Designing an antibody against an archaeal Rpb5 domain

A glutamate at the start of a strand sits at the center of this site, with a turn just before it and a histidine-bearing helix nearby. The target is an RNA polymerase subunit H/Rpb5 C-terminal domain-containing protein from unclassified Candidatus Micrarchaeota, and the binder is an antibody Fv. All structures are computed, and each outcome reflects how a prediction rates the interface, with nothing measured.

Target: MSEKNSEPTVHILVPKMEVASATDVEALCSKHGISIENLPRIRVTDHALIPIGPKVGDIIKVFRQSPTTGDESLYYRLVVE

Starting antibody: VH: QVQLVQSGAEVKKPGSSVKVSCKASGGSISDGYISWVRQAPGQGLEWMGWIIPSSGTTNYAQKFQGRVIITADESSNTAYMELNSLKSEDTAVYYCAKRPIRFNPEIAYIRISQRIIWGQGTMVTVSS VL: DIVLTQTPLSLPVSLGDQASISCRSSQSLLSPFGSYRLHWYLQKPGQSPKLLIYKASNRASGVPDRFSGSGSGTDFTLKISRVEAEDLGVYFCSQIDSDFRWTFGAGTKLELK

Here is the predicted structure of the unmutated complex.
């Protein structure tokens, strides 16, 4: 009964992020014609990256979904200083 | 508002090939991927493969690998499925189905729709 | 490839009955997006399939609330609280994986006794 505040509700509301693999990057570039230097950027110091601990030059995948349609969205960000 | 209109019914002999067309109207064939799915009379649905028309990339179900060729022609806004070496068990309704994908290169964003748009189906009968 | 096993294959009912259809997958359908990639379709004779439930439990637009989906992991259920004549047909569970490979359950024919 009194335990519902001990659940990490922050995890449910925070979109999943992970470091993109080399295969992910190859697919992004070849399938969609994106140059890595043109990716939108995120600073290595950004608070959202703390759980992941990435390095400068890593590419981050962000997973989101629409609460009304269920459509799945992928965003890519280049980690910079 | 996108509609998929398939070619008409066909009657084929065993050992021959069939090529079914799937034309998009009210939108582009190229903003997503096209799957082909068949259904034999009184049977369930069976996925055959897909194509991404913008790149020409395909993926086939193992059962149809080597017999099915899926293509797309962006200039005619049409996808095709060719099935070779036909047998009587290939008698089925063949559907094309489109799943929209939106891509925004400025923000490196890909959105994959849960909505699937179905063609009306094409009956292919294989008999001697 | 993921196999979906659907039971029963035939479900005779009277109008007003509750109906329950099971779908079991050969592996977890949990996606990287945190939802289950299990969808339910209704197919009526001579028609292409129509989406009823997406991501295990979400009703598609225009689907009556007598339809509900539940389940997690590998075990999923579609329920119809009171069957109406327009609900008769064949129900399929379906999944599309991260490589867009699509598989279907064998179908459940909902028919009058």
């Amino acid at each position: 009964m009194s335990e519902k505040n001990s659940e990490p509700t922050v995890h449910i509301l925070v979109p999943k992020m992970e470091v993109a693999s080399a295969t992910d990057v190859e697919a992004l570039c070849s399938k969609h014609g994106i140059s890595i230097e043109n990716l939108p950027r995120i600073r290595v110091t950004d608070h959202a990256l703390i759980p992941i601990g990435p390095k400068v030059g890593d590419i981050i995948k962000v997973f989101r979904q629409s609460p009304t349609t269920g459509d799945e969205s992928l965003y890519y960000r280049l980690v910079v200083e | 508002q996108v509609q998929l209109v398939q070619s008409g019914a066909e009657v084929k002999k065993p050992g021959s090939s069939v090529k079914v067309s799937c034309k998009a109207s009210g939108g582009s064939i190229s903003d997503g991927y096209i799957s082909w799915v068949r259904q034999a009379p009184g049977q369930g649905l069976e996925w055959m493969g897909w194509i991404i028309p913008s790149s020409g990339t395909t993926n086939y179900a193992q059962k149809f690998q080597g017999r099915v060729i899926i293509t797309a022609d962006e200039s005619s806004n049409t996808a095709y499925m060719e099935l070779n070496s036909l047998k009587s068990e290939d008698t089925a309704v063949y559907y094309c189905a489109k799943r929209p994908i939106r891509f925004n290169p400025e923000i490196a964003y890909i959105r994959i729709s849960q909505r699937i748009i179905w063609g009306q189906g094409t009956m292919v009968t294989v008999s001697s | 490839d993921i196999v979906l096993t659907q039971t029963p294959l035939s479900l005779p009912v009277s109008l007003g009955d509750q109906a329950s259809i099971s779908c079991r997958s050969s592996q977890s359908l949990l996606s990287p997006f945190g939802s289950y990639r299990l969808h339910w379709y209704l197919q009526k004779p001579g028609q292409s399939p129509k989406l009823l439930i997406y991501k295990a439990s979400n009703r598609a637009s225009g689907v009556p609330d007598r339809f509900s989906g539940s389940g997690s992991g590998t075990d999923f259920t579609l329920k119809i609280s009171r069957v109406e004549a327009e609900d008769l047909g064949v129900y399929f569970c379906s999944q599309i994986d991260s490589d867009f490979r699509w598989t279907f359950g064998a179908g459940t024919k909902l028919e009058l006794k």

Antibody residues are marked HC (heavy chain) or LC (light chain) and numbered sequentially along each chain; unmarked residues belong to the target. Initially, CDR-H3 pairs its backbone with the strand from Glu72 to Arg77, while LC residues gather around Phe63, Gln65 and Glu72. Each design modifies the current lead, at first the starting antibody, and is compared with it.

The first design swaps HC phenylalanine 103 to aspartate, removing a CDR-H3 ring that rests against His32 and Ile34. The predicted effect is neutral, and the lead stands. Aspartate leaves Ile34 but hydrogen bonds to His32, so a polar contact may offset the lost packing.

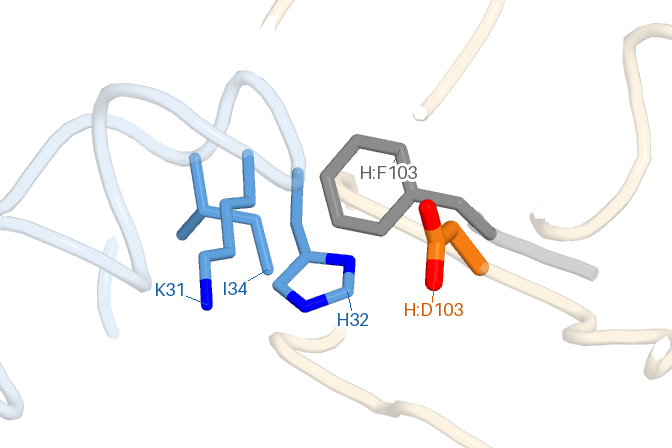
HC phenylalanine 103 to aspartate near Lys31, His32 and Ile34, with the old side chain gray, the new one orange and target residues blue. Each close-up shows one of several predicted models, with close polar atoms joined by dashes; the text follows the consensus of the predictions, so the two can differ.

Next come HC isoleucine 112 to asparagine and LC phenylalanine 33 to methionine. HC Ile112 pairs its backbone with Glu72. LC Phe33, in CDR-L1, nestles among Phe63, Arg64, Glu72, Ser73 and Leu74, with a backbone hydrogen bond to Gln65. The modelled interface deteriorates sharply, and no reliable pose emerges. Flexible methionine may replace a flat ring poorly, though either swap could be responsible.

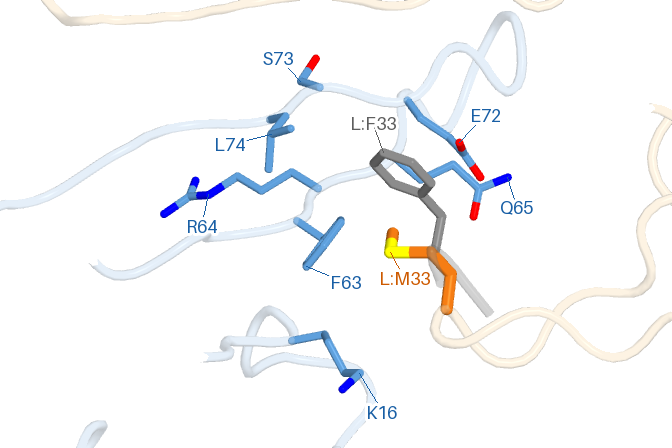
LC phenylalanine 33 to methionine beside Phe63, Arg64 and Glu72.

HC isoleucine 110 to asparagine is paired with HC isoleucine 112 to methionine. The old residues form backbone bonds with Leu74 and Glu72 respectively, and HC Ile110 also touches His32. This design is predicted to bind more weakly, and its placement is uncertain. Both swaps remove beta-branched side chains, which favor an extended backbone, so the strand pairing may suffer.

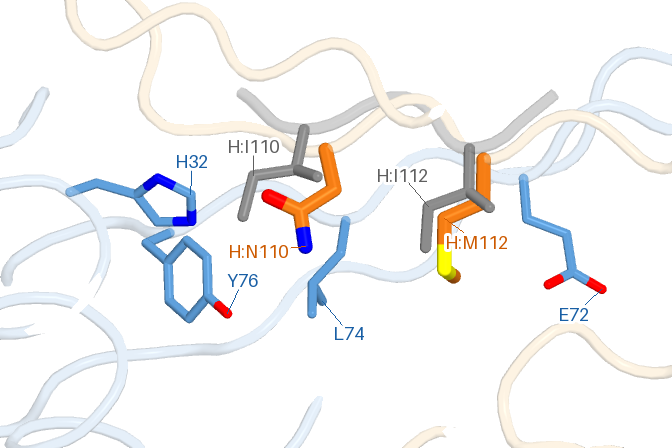
HC isoleucine 110 to asparagine and isoleucine 112 to methionine near His32, Glu72 and Leu74.

Another design combines HC glutamine 114 to histidine, where the backbone bonds to Asp71, with LC phenylalanine 33 to glycine, at the ring lying against Phe63. The pair is computed to be strongly unfavorable, leaving no dependable pose. Glycine would leave the ring's space empty, a plausible cause, but histidine's share is unknown.

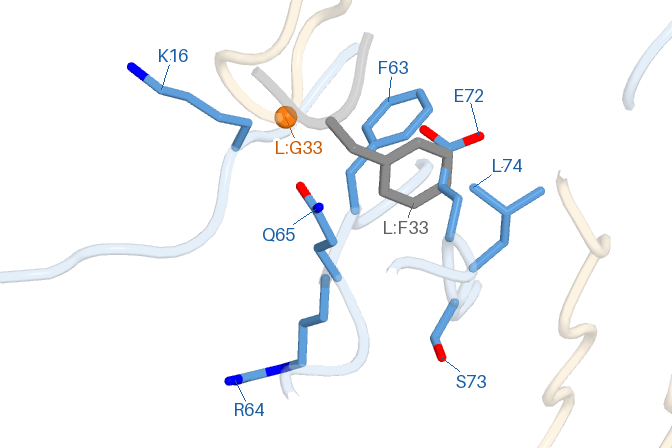
LC phenylalanine 33 to glycine beside Phe63, Arg64 and Leu74.

HC isoleucine 110 to threonine alters the contact with His32, while LC tyrosine 54 to alanine removes a framework ring touching Thr69. The predicted effect is negative, and the antibody cannot be placed with confidence. Threonine keeps the branching but adds a hydroxyl, which may suit this spot poorly, although the swaps cannot be separated.

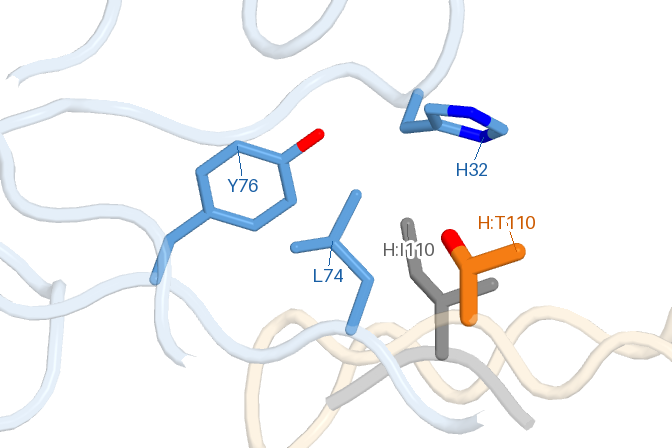
HC isoleucine 110 to threonine near His32, Leu74 and Tyr76.

The next swaps are HC tyrosine 109 to isoleucine and HC arginine 111 to lysine. The tyrosine hydrogen bonds to Ser73 and lies against Tyr75; the arginine bonds to Thr69 and forms a salt bridge with Asp71. The modelled interface holds level, and neither swap is kept. Isoleucine retains Tyr75, lysine only grazes Glu72 and Ser73, and LC Arg37 loses its salt bridge to Glu72. A new contact between HC Ile110 and Tyr76 may partly compensate.

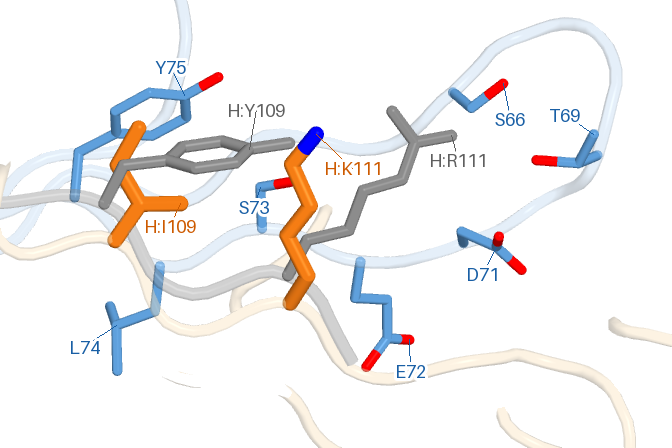
HC tyrosine 109 to isoleucine and arginine 111 to lysine near Asp71, Ser73 and Tyr75.

LC phenylalanine 33 to leucine changes only the residue lodged among Phe63, Arg64 and Leu74. The swap is predicted to destabilize the complex severely, and no trustworthy pose results. Since leucine is also hydrophobic, the site probably needs the size and flat face of the aromatic ring.

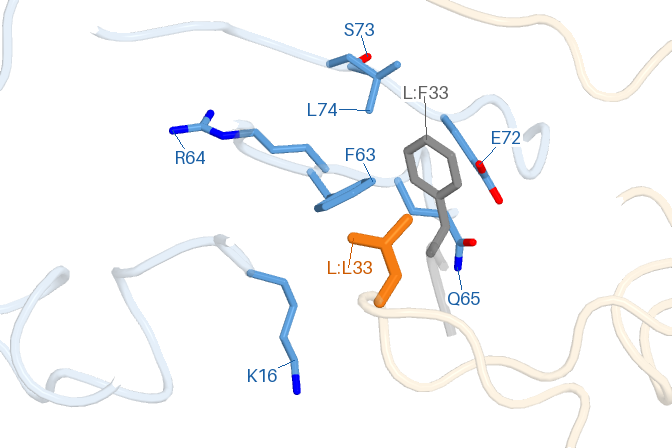
LC phenylalanine 33 to leucine beside Phe63, Arg64 and Leu74.

HC isoleucine 107 to phenylalanine comes with HC isoleucine 110 to valine. The former position makes a backbone bond to Arg77; the latter pairs with Leu74 and touches His32. The design is predicted to bind more tightly and becomes the current lead. Both backbone bonds survive, while valine loses His32 and HC Tyr109 leaves Ser73. Valine preserves a nonpolar, branched side chain, but these contacts do not explain the gain.

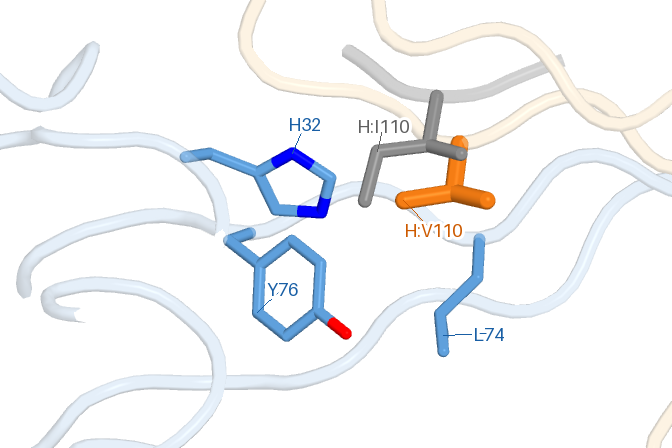
HC isoleucine 110 to valine near His32, Leu74 and Tyr76.

On this lead, HC serine 113 to lysine replaces a residue that just brushes Asp71, and LC phenylalanine 33 to isoleucine replaces the ring against Phe63 and Arg64. The predicted effect is strongly negative, with the pose unresolved. Losing the ring is the likelier cause, given the leucine result, though lysine may contribute.

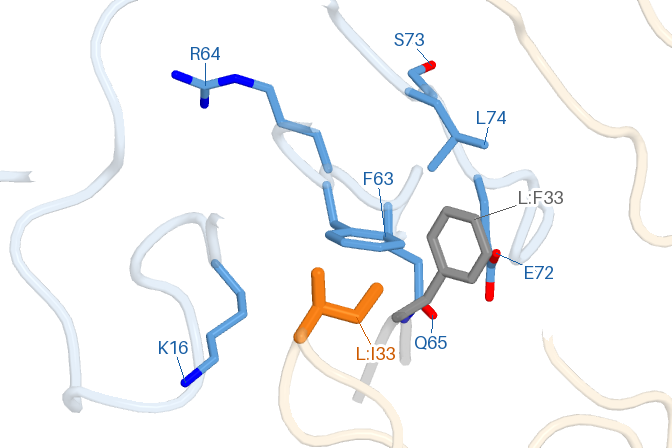
LC phenylalanine 33 to isoleucine beside Phe63, Arg64 and Glu72.

HC phenylalanine 103 to valine accompanies HC glutamine 114 to asparagine. The phenylalanine now touches Leu28, His32 and Ile34, while the glutamine rests on Gly70 and bonds through its backbone to Asp71. The modelled interface improves, and both swaps enter the current lead. Asparagine keeps those contacts and adds a hydrogen bond to the Thr69 backbone. Valine retains His32 and Ile34, and HC Ile101 and HC Val110 also reach His32, although LC Phe33 loses its bond to Gln65. Smaller side chains may fit the helix and turn more closely, but neither can be credited alone.

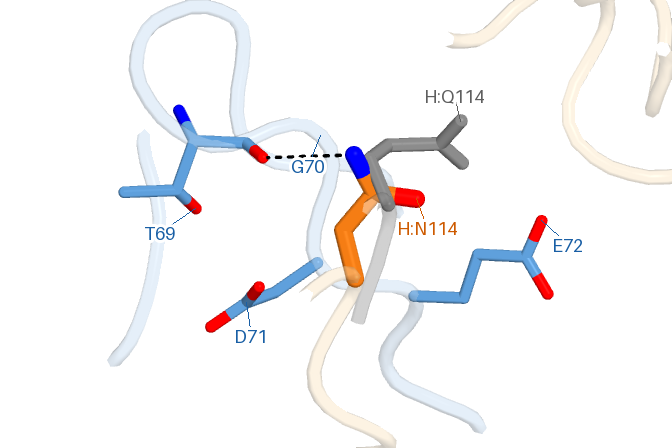
HC glutamine 114 to asparagine beside Thr69, Gly70 and Asp71.

HC glutamate 106 to threonine changes a residue that only skims Pro40. Predicted binding is essentially unchanged, so the lead stays. Threonine is just as peripheral, suggesting that the charge matters little here.

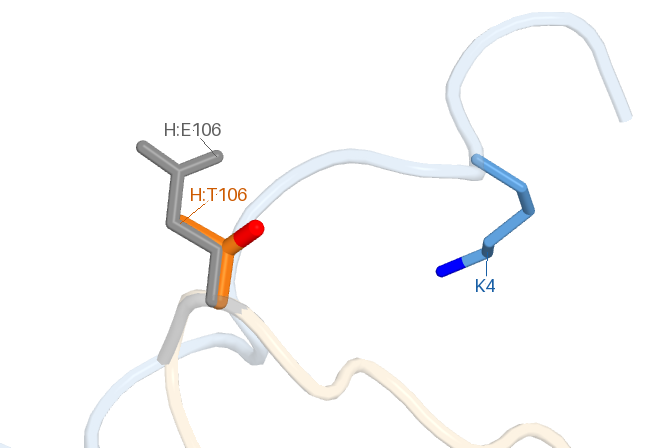
HC glutamate 106 to threonine, shown with Lys4.

The following design takes HC proline 105 to arginine and HC alanine 108 to isoleucine. The proline hardly meets Ile34, while the alanine touches Pro40 and pairs its backbone with Tyr76. Together they are computed to be highly unfavorable. Arginine bonds to the backbone of His32 and Gly33, and isoleucine contacts Ile34, Leu39 and Pro40, but the bonds to Tyr76 and from HC Phe107 to Arg77 vanish. Added bulk or the loss of proline's rigidity may pull the loop off the strand.

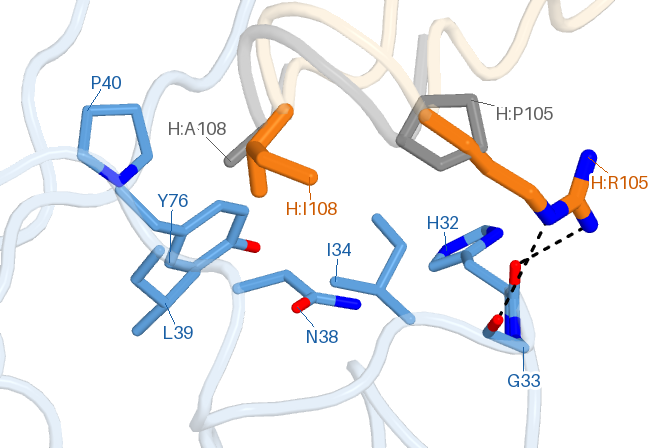
HC alanine 108 to isoleucine and proline 105 to arginine near His32, Ile34, Pro40 and Tyr76.

HC tyrosine 109 to glutamate replaces a ring that now touches only Tyr75. The swap is predicted to stabilize the complex, making this the current lead. Glutamate lies against Ser73 and Tyr75 and hydrogen bonds to both, while HC Ala108 regains contact with Tyr76. A carboxylate probably suits these hydroxyl-bearing residues better than tyrosine or isoleucine does.

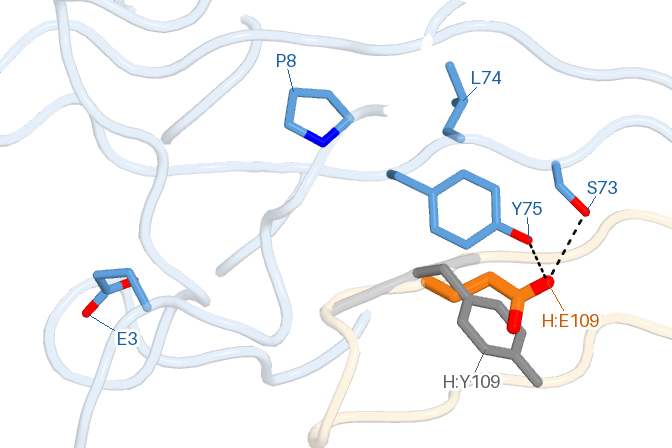
HC tyrosine 109 to glutamate beside Ser73 and Tyr75.

HC serine 55 to tyrosine, in CDR-H2, is combined with HC isoleucine 112 to leucine. The serine hydrogen bonds to the Lys31 backbone, and the isoleucine pairs with Glu72. Here the modelled interface deteriorates. Tyrosine gives up that bond to lie on His32 and Gly33, and HC Val103 loses His32. Leucine keeps the pairing, and HC Arg99 gains a salt bridge to Glu72. Crowding at the helix end is possible, but leucine may also be a poorer strand residue.

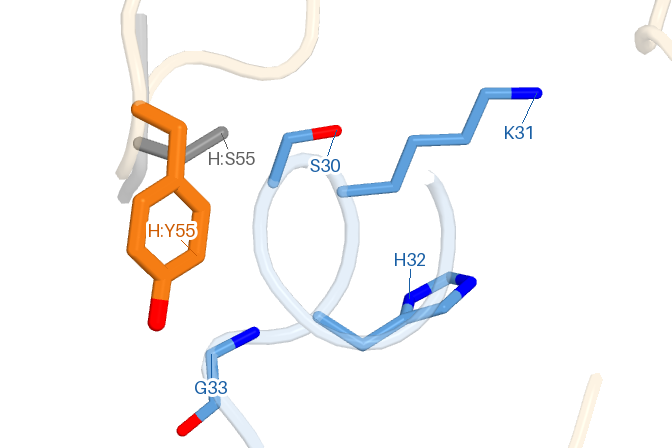
HC serine 55 to tyrosine near Lys31, His32 and Gly33.

LC tyrosine 54 to asparagine removes a ring that by now only grazes Thr68 and Thr69. The swap is computed to be neutral and is not kept. Asparagine makes no lasting target contact, so this position seems dispensable in the current lead.

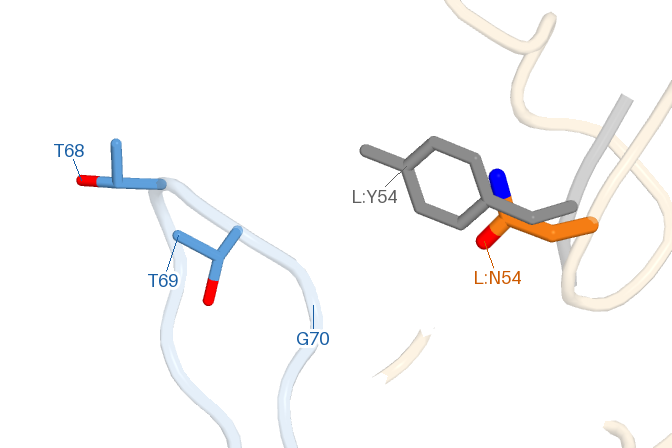
LC tyrosine 54 to asparagine near Thr68 and Thr69.

HC arginine 111 to leucine replaces a side chain resting against Asp71. The resulting antibody is predicted to bind more weakly. Leucine touches Ser73 instead, HC Glu109 loses its bond to Ser73, and HC Ser55 loses its bond to Lys31. As lysine was tolerated in an earlier pair, a positive charge near acidic Asp71 and Glu72 may be what matters.

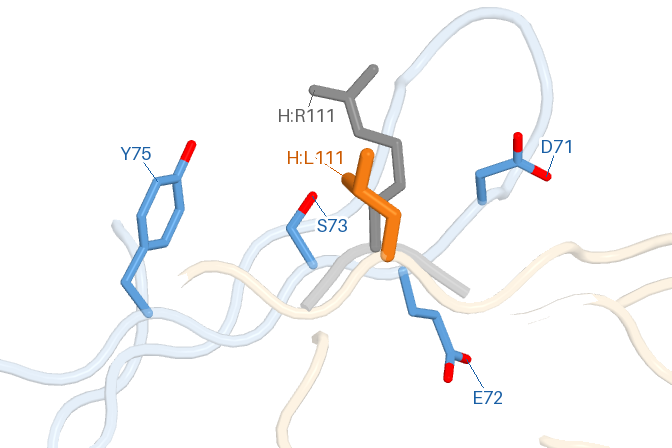
HC arginine 111 to leucine near Asp71, Glu72 and Ser73.

LC lysine 55 to glutamine alters a CDR-L2 residue that bonds to Gln65 and the Gly70 backbone and forms a salt bridge with Glu72. The predicted effect is negligible, and the lead is retained. Glutamine holds only Gly70, and HC Ser55 loses its Lys31 bond. The salt bridge may be expendable because LC Arg37 still pairs with Glu72.

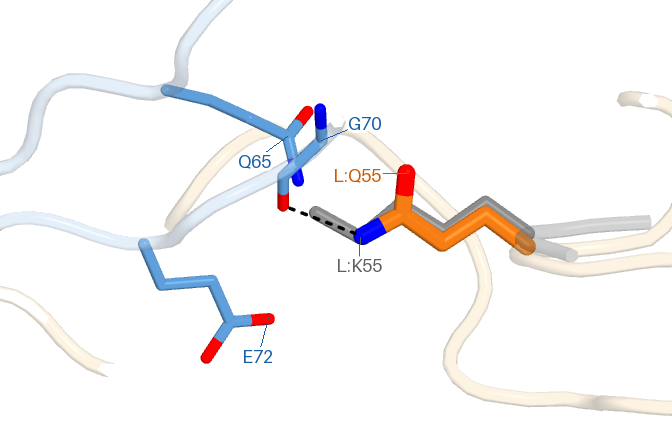
LC lysine 55 to glutamine near Gln65, Gly70 and Glu72.

HC serine 55 to threonine, at the bond to the Lys31 backbone, is joined by LC phenylalanine 33 to leucine, where the ring spans Phe63 to Gln65 and Glu72 to Leu74. The pair is predicted to destabilize the complex greatly. Threonine merely touches Lys31, and leucine reaches only Phe63, Arg64 and Glu72. New contacts form with Leu74 and Tyr76, but HC Trp50 and HC Ile101 leave the helix and the Arg77 bond breaks. The missing ring probably dominates, given leucine's earlier effect alone.

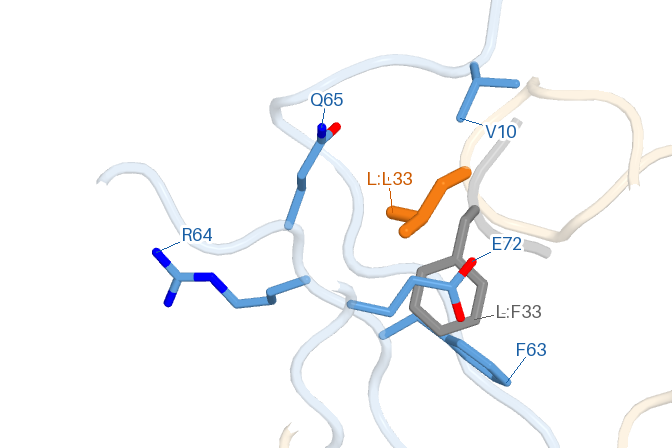
LC phenylalanine 33 to leucine near Phe63, Arg64 and Glu72, with the old antibody overlaid on the new pose.

The best design overall is the lead carrying HC Val103, HC Phe107, HC Glu109, HC Val110 and HC Asn114, with the LC unchanged. Its interface is modelled with confidence, and it is predicted to bind much more tightly than the starting antibody.

Final antibody: VH: QVQLVQSGAEVKKPGSSVKVSCKASGGSISDGYISWVRQAPGQGLEWMGWIIPSSGTTNYAQKFQGRVIITADESSNTAYMELNSLKSEDTAVYYCAKRPIRVNPEFAEVRISNRIIWGQGTMVTVSS VL: DIVLTQTPLSLPVSLGDQASISCRSSQSLLSPFGSYRLHWYLQKPGQSPKLLIYKASNRASGVPDRFSGSGSGTDFTLKISRVEAEDLGVYFCSQIDSDFRWTFGAGTKLELK

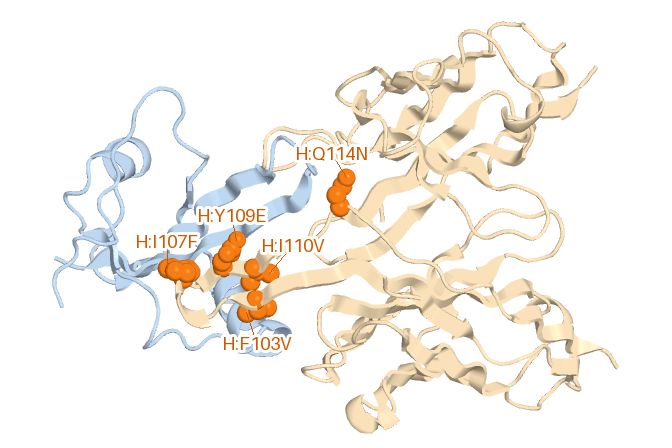
The final complex, with the target pale blue, the antibody pale orange and changed side chains as orange spheres.

The predictions favor an antibody that sets phenylalanine at LC 33 against Phe63 and Arg64 and keeps HC 107 to 112 paired with the target strand. Along that pairing they favor glutamate at HC 109 for Ser73 and Tyr75, and a positive side chain at HC 111 near Asp71. Evidence from combined swaps also supports alanine at HC 108, nonpolar beta-branched residues at HC 110 and 112, asparagine at HC 114 for the turn, and serine at HC 55 and valine at HC 103 for the helix. HC 106, LC 54 and LC 55 appear more forgiving. Above all, the predictions argue against trading the LC 33 ring for a nonaromatic side chain, or adding contacts at the expense of the backbone bonds to Tyr76 and Arg77.